Biochemist: The target is an MD-2-related lipid-recognition domain-containing protein from Streptomycetaceae, with this sequence: MAITWTNAGSSDHLKVSDVSFDPQTPVKGKDLTVTLTGTLNTDVTSGEARSTLKYGIITVLKQNEPLDAAAAGPYAPQIVIPIPADSPSGSYMGSVGLTDQNDQEIACINLSLSLS

The starting design is a 69-residue minibinder: SHALLVRGLVEHQREIERKRAAGEISDAEYRQQVRALAEFIQMLFERLGMADDPALQAIYDRYKDYMNQ

The predicted pose of the binder on its target:
């Protein structure tokens, strides 16, 4: 099944125009690359990308990665979500949040995916 | 095979107890959350065959009586 997403951000510095996934259908044992494509309305000097995945009520992945500096304008950050080969089949809910050097929101999206 | 799921479960249980001790959730919220945790573990036993996992058994045993409320 295809991955779906919703914009969960408010007052975002990144105006997200699209979110894409590689692979387009998640695969156990393969990293899932999430690309947020958009326009950044301010310079970012540093920040964090926070990712979570939940299976039911249980968080099975929680990671933080630093963000590189980026100038205002076109911006398409990529976030890699590892999917272990031994992940249980079924439905997962995910979140990807980006914050800048002032702990202000760059972007936030929610994901819904299934593993077969 | 199950290591991330078991770790996530243990962390979830610890967070419920931390919130209770800090007064961040009411008694009713606590009961609902620990009941949901026990029901989730019961589902893991049935769906994924994880009944031999000692950490899951310990957590299940701790909270299973909340399912009878």
């Amino acid at each position: 099944m295809a991955i779906t997403w919703t914009n969960a951000g408010s007052s975002d510095h990144l105006k997200v125009s699209d979110v894409s996934f590689d692979p387009q259908t998640p695969v156990k044992g393969k990293d899932l690359t999430v690309t947020l494509t958009g326009t950044l309305n301010t310079d970012v000097t540093s920040g964090e990308a926070r990712s979570t995945l939940k299976y039911g009520i249980i968080t099975v992945l929680k990671q933080n990665e630093p963000l590189d500096a980026a100038a205002a304008g076109p911006y398409a950050p990529q976030i890699v979500i590892p999917i272990p080969a031994d992940s249980p089949s079924g439905s997962y809910m995910g979140s990807v949040g980006l914050t800048d050097q002032n702990d202000q929101e760059i972007a936030c999206i929610n994901l819904s995916l299934s593993l077969s | 095979s199950h290591a991330l799921l078991v770790r996530g479960l243990v962390e979830h249980q610890r967070e419920i107890e931390r919130k209770r001790a800090a007064g961040e959730i009411s008694d009713a919220e606590y009961r609902q959350q620990v009941r949901a945790l026990a029901e989730f573990i019961q589902m893991l036993f049935e769906r994924l065959g994880m009944a031999d996992d000692p950490a899951l058994q310990a957590i299940y045993d701790r909270y299973k009586d909340y399912m009878n409320q």

How does it sit on the target?

Structural biologist: All structures and effects on binding here are computed, not measured. On the binder's first helix, L4 rests against target P84, L5 against target Y55 and I58, L9 against target I58, and H12 against target I57 and I58. From the second helix, F40 lies across the target's Y55, G56, I57 and I58. Each trial mutates the best design so far, the template, and is compared with it.

Biochemist: What happens with L9K, at the leucine touching target I58?

Structural biologist: Predicted binding is greatly reduced, and the binder cannot be placed reliably. The likely problem is a charged group pressed against a hydrocarbon side chain, which offers nothing to replace the water it loses.

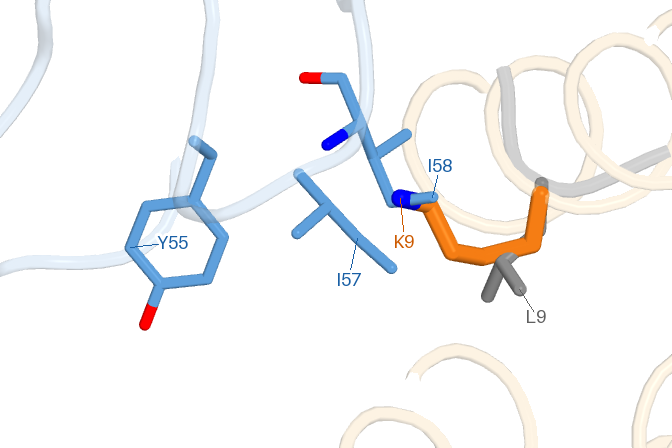
L9K laid onto the earlier design's pose near target Y55, I57 and I58, with the old side chain gray, the new one orange and target residues blue. The close-ups each come from a single predicted structure, whose polar contacts are dashed; only those that persist from model to model count as bonds in the text.

Biochemist: And L9→V, at the same contact with target I58?

Structural biologist: This ranks higher and becomes the template. V9 still meets target I58, so the contacts alone don't explain the gain. A shorter nonpolar side chain may let the helix settle more comfortably.

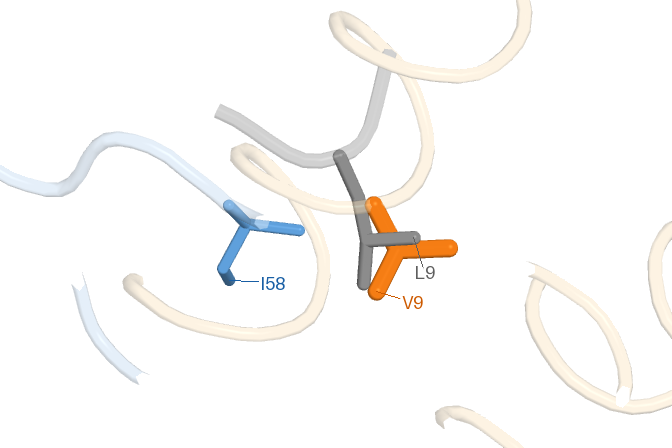
L9→V beside target I58.

Biochemist: Binder H12 lies against target I57 and I58. What does H12→M do?

Structural biologist: It is predicted to be deleterious. Methionine reaches both isoleucines, but binder L37 loses the contact it has with target I57 in the template. The flexible chain may disturb how the two helices share that residue.

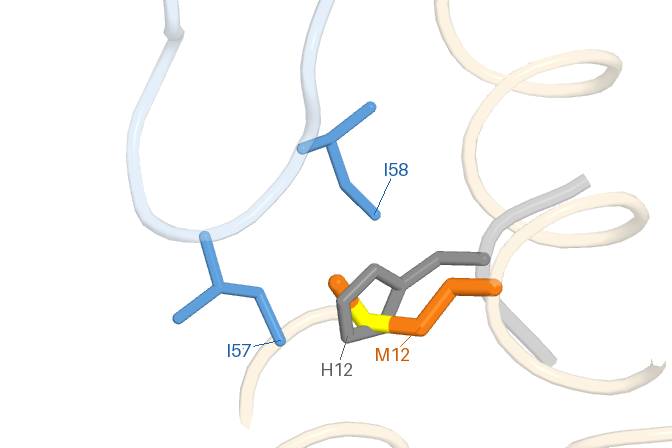
H12→M with target I57 and I58.

Biochemist: What about F40→G, removing the ring that spans target Y55 through I58?

Structural biologist: That ranks far lower. G40 holds no lasting contact, and binder H12 also loses target I57 and I58. The ring probably anchors its neighbours as well as covering nonpolar surface, and glycine may loosen the helix too.

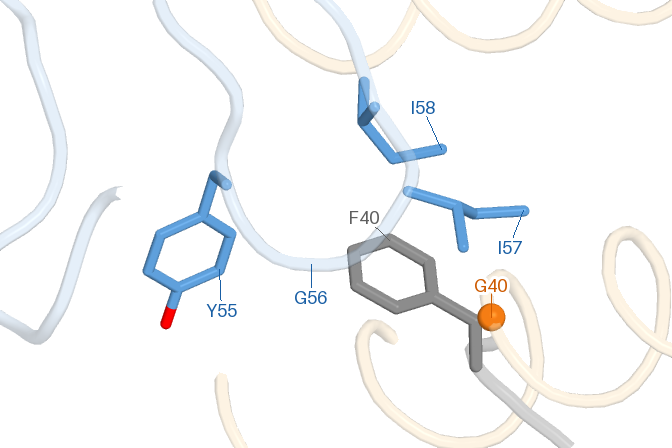
F40→G with target Y55, G56, I57 and I58.

Biochemist: Binder L37 sits on target I57 from the second helix. How does L37→Q fare?

Structural biologist: Predicted binding is reduced. Glutamine only grazes target I57, and its polar amide is presumably a poorer partner for isoleucine.

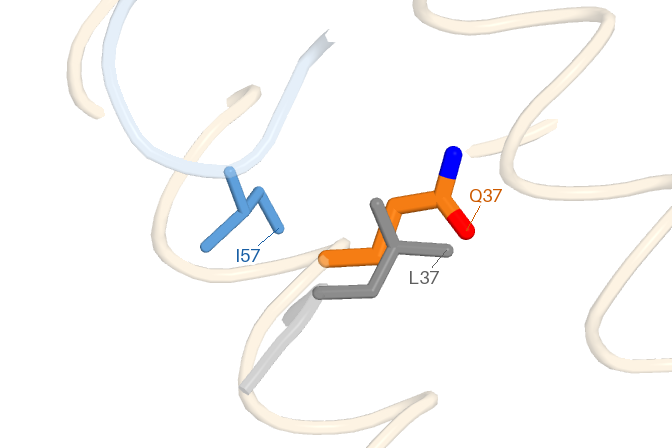
L37→Q beside target I57.

Biochemist: And if that leucine on target I57 becomes its isomer, L37→I?

Structural biologist: It also ranks lower, with little contact left to target I57. Isoleucine branches closer to the backbone, which suggests that shape matters here as well as hydrophobicity.

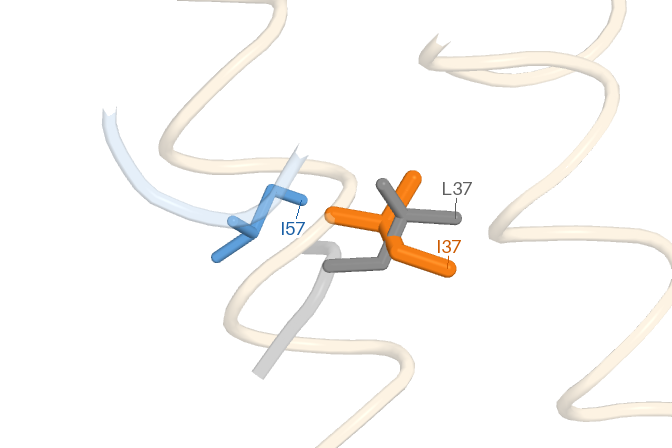
L37→I beside target I57.

Biochemist: What does the combination L4→I/H12→W/L48→F change?

Structural biologist: In the template, L4 touches target V60, H12 touches target I57 and I58, and L48, on the second helix, just brushes target Y55. Together the mutations are predicted to be strongly deleterious, and no dependable bound arrangement emerges. Two larger rings could crowd the interface, but this trial cannot single out one mutation.

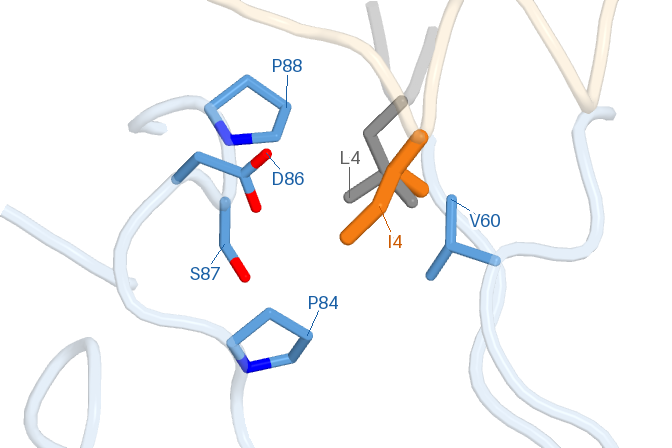
L4→I with target V60, P84, D86, S87 and P88.

Biochemist: Suppose the ring over target Y55 through I58 gives way to leucine, F40→L?

Structural biologist: Predicted binding is sharply reduced, and the binder's position becomes uncertain. Leucine is hydrophobic, but it probably cannot reproduce the broad, flat face that phenylalanine lays across this stretch.

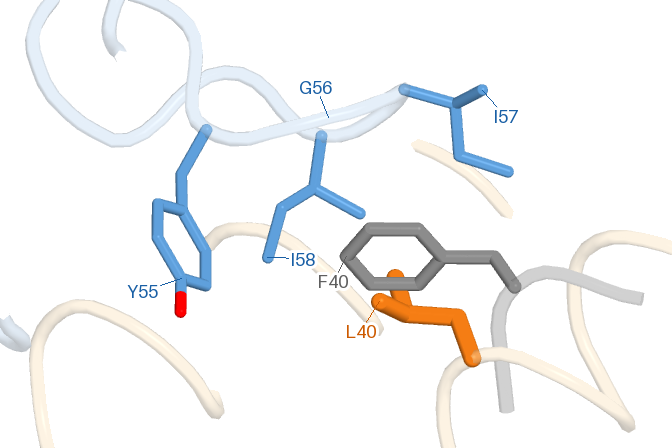
F40→L with target Y55, G56, I57 and I58.

Biochemist: How about L5→I/H12→Y/F40→Y?

Structural biologist: Beforehand, L5 contacts target Y55 and P88, H12 the two target isoleucines, and F40 target Y55 through I58. The variant ranks lower. All three positions keep their partners, and Y40 adds a hydrogen bond to the backbone of target Y55, but binder L37 comes off target I57. The new bond may not repay the lost packing or the cost of burying a hydroxyl, though the mutations' effects can't be separated.

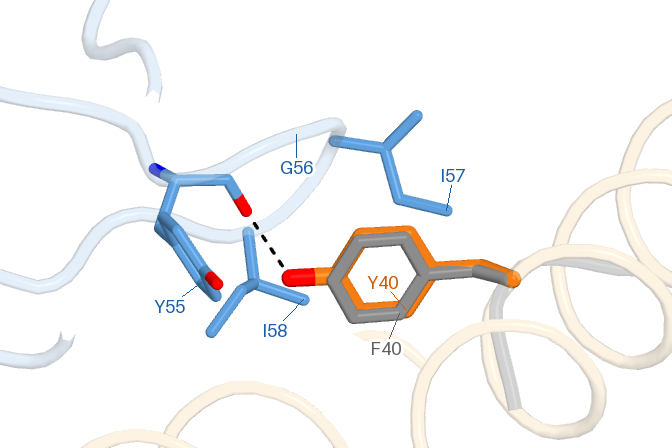
F40→Y with target Y55, G56, I57 and I58.

Biochemist: What does F40→V do at that same target stretch?

Structural biologist: It is predicted to be deleterious. Valine retains target I57 and I58 but loses Y55 and G56, probably for lack of reach. The contacts don't explain why it is less damaging than leucine.

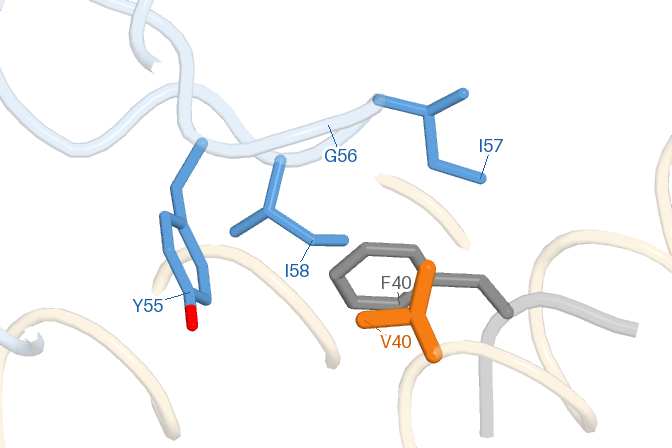
F40→V with target Y55, G56, I57 and I58.

Biochemist: And L37→W, replacing the leucine on target I57 with a large ring system?

Structural biologist: The design ranks far lower and has no trustworthy placement on the target. Tryptophan may simply be too bulky for the space that leucine fills.

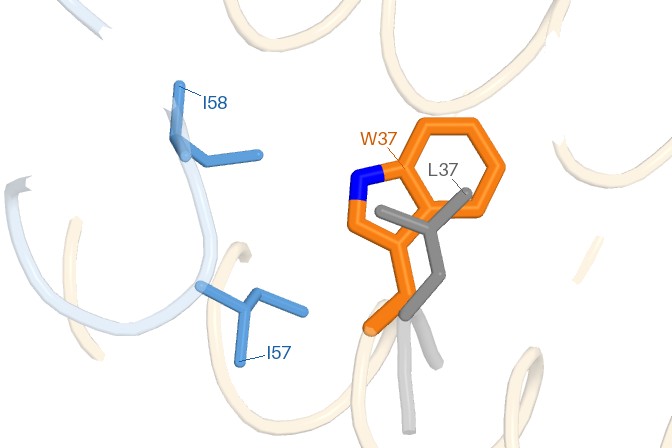
L37→W near target I57 and I58.

Biochemist: What comes of L5→Q/V9→R/L44→F?

Structural biologist: The template's L5 rests on target Y55 and P88 and its V9 on target I58, while L44, on the second helix, skims target Y55. Predicted binding is greatly reduced, with no clear docking position. Arginine at position 9 may repeat lysine's trouble beside a nonpolar surface, but either of the other mutations could contribute.

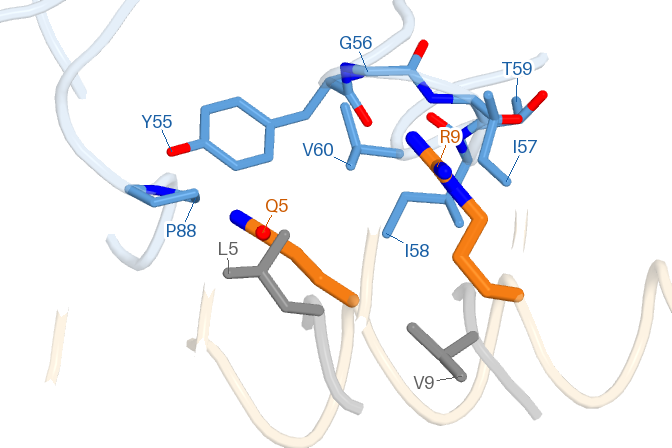
L5→Q and V9→R laid onto the earlier design's pose, with target Y55 through V60 and P88.

Biochemist: Binder L4 leans on target V60. What about L4→Y?

Structural biologist: This mutation is predicted to be beneficial, and it joins V9 in the template. Y4 keeps the contact with target V60 and forms a hydrogen bond to the backbone of target D86. Tyrosine seems suited to this spot between a strand and a loop, offering a ring for packing and a hydroxyl for a polar partner.

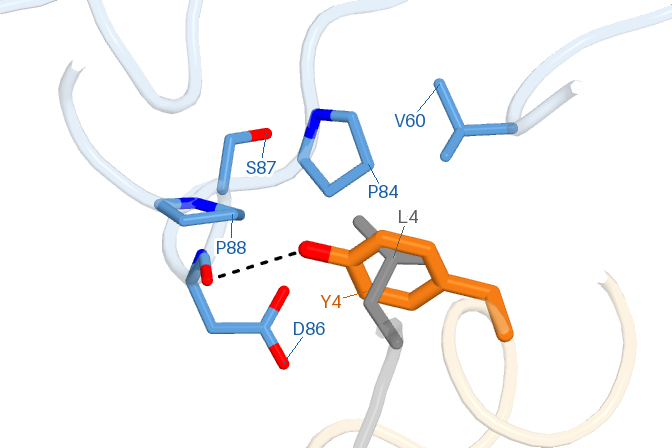
L4→Y with target V60, P84, D86, S87 and P88.

Biochemist: On that template, how does H2→Y/H12→L/F40→L do?

Structural biologist: H2, in a loop at the binder's start, hydrogen-bonds to the backbone of target D86. H12 now touches target I57, and F40 target Y55, I57 and I58. The variant ranks far lower, and how it would dock is unclear. F40→L was very damaging alone on the previous template, so it is a plausible cause, although losing H2's bond could matter too.

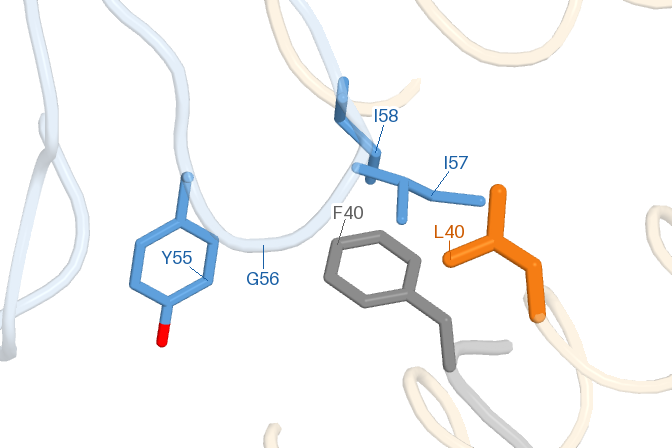
F40→L with target Y55, G56, I57 and I58.

Biochemist: Binder M43, on the second helix, contacts target Y55. What follows from M43→V?

Structural biologist: Predicted binding is reduced. V43 makes no persistent contact with the target, probably because it is too short to reach the tyrosine ring.

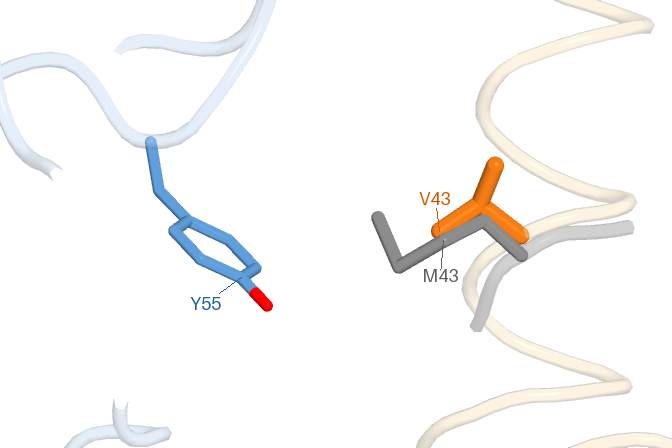
M43→V near target Y55.

Biochemist: And L37→E, where the leucine still meets target I57?

Structural biologist: It is predicted to be deleterious, even though glutamate also lies against target I57. Its methylene groups can preserve a contact, but holding a carboxylate near a nonpolar side chain is probably costly.

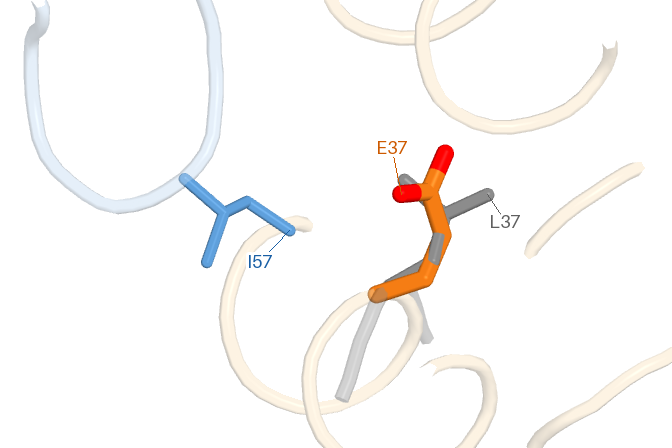
L37→E beside target I57.

Biochemist: What happens with G8→A/H12→G/E39→Q?

Structural biologist: G8, on the first helix, hardly reaches target I58 and T59, H12 rests on target I57, and E39, on the second helix, has no stable target partner. The combination ranks higher and becomes the template. A8 now sits against target V60, while G12 and Q39 hold no lasting contacts. Binder H2 gains packing and a hydrogen bond with target D86. Binder Y4 picks up target P84, giving up V60 and its bond to the D86 backbone, and binder L5 loses a contact with target I58. Alanine may fill a small gap and shift the helix along the target loop, but no mutation can take the credit alone.

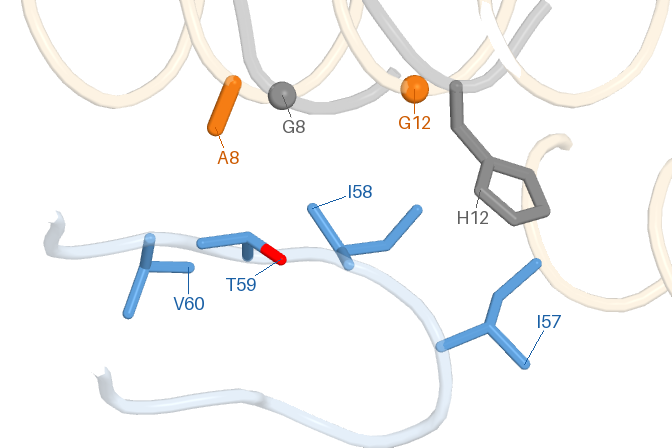
G8→A and H12→G with target I57, I58, T59 and V60.

Biochemist: Which design is best overall?

Structural biologist: The one carrying L4→Y/G8→A/L9→V/H12→G/E39→Q, which ranks far higher than the start: SHAYLVRAVVEGQREIERKRAAGEISDAEYRQQVRALAQFIQMLFERLGMADDPALQAIYDRYKDYMNQ

Its interface is predicted with confidence. Binder H2 and Y4 both touch and hydrogen-bond to target D86, and Y4 also meets target P84. L5 lies on target P88, and A8 on target V60. From the second helix, Q33 and A36 contact target I57, F40 covers target Y55 and I58, M43 reaches target Y55 and P88, and R47 hydrogen-bonds to the backbone of target S89.

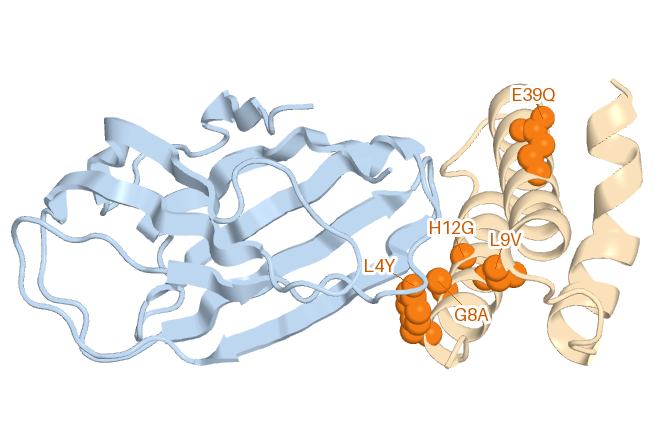
The whole final complex, with the target pale blue, the binder pale orange and side chains that differ from the start as orange spheres.

Biochemist: So what does this target want from a binder?

Structural biologist: The predictions favor nonpolar cover for target Y55, I57, I58, V60 and P88, bordered by hydrogen bonds to the target loop at D86 and S89. On the binder, that means phenylalanine at 40, a long nonpolar side chain such as methionine at 43, and tyrosine at 4, with H2, L5 and R47 supplying further loop contacts. Valine is preferred at 9. Small residues at 8 and 12 are supported only as part of a combination. Leucine at 37 outranks every replacement tried, although neither it nor V9 is among the final design's main contacts.

The predictions disfavor charge at 9 or 37, a polar, bulky or differently branched residue at 37, and smaller side chains at 40 or 43. An added hydrogen bond does not guarantee better predicted binding, so it is best weighed together with the packing around it.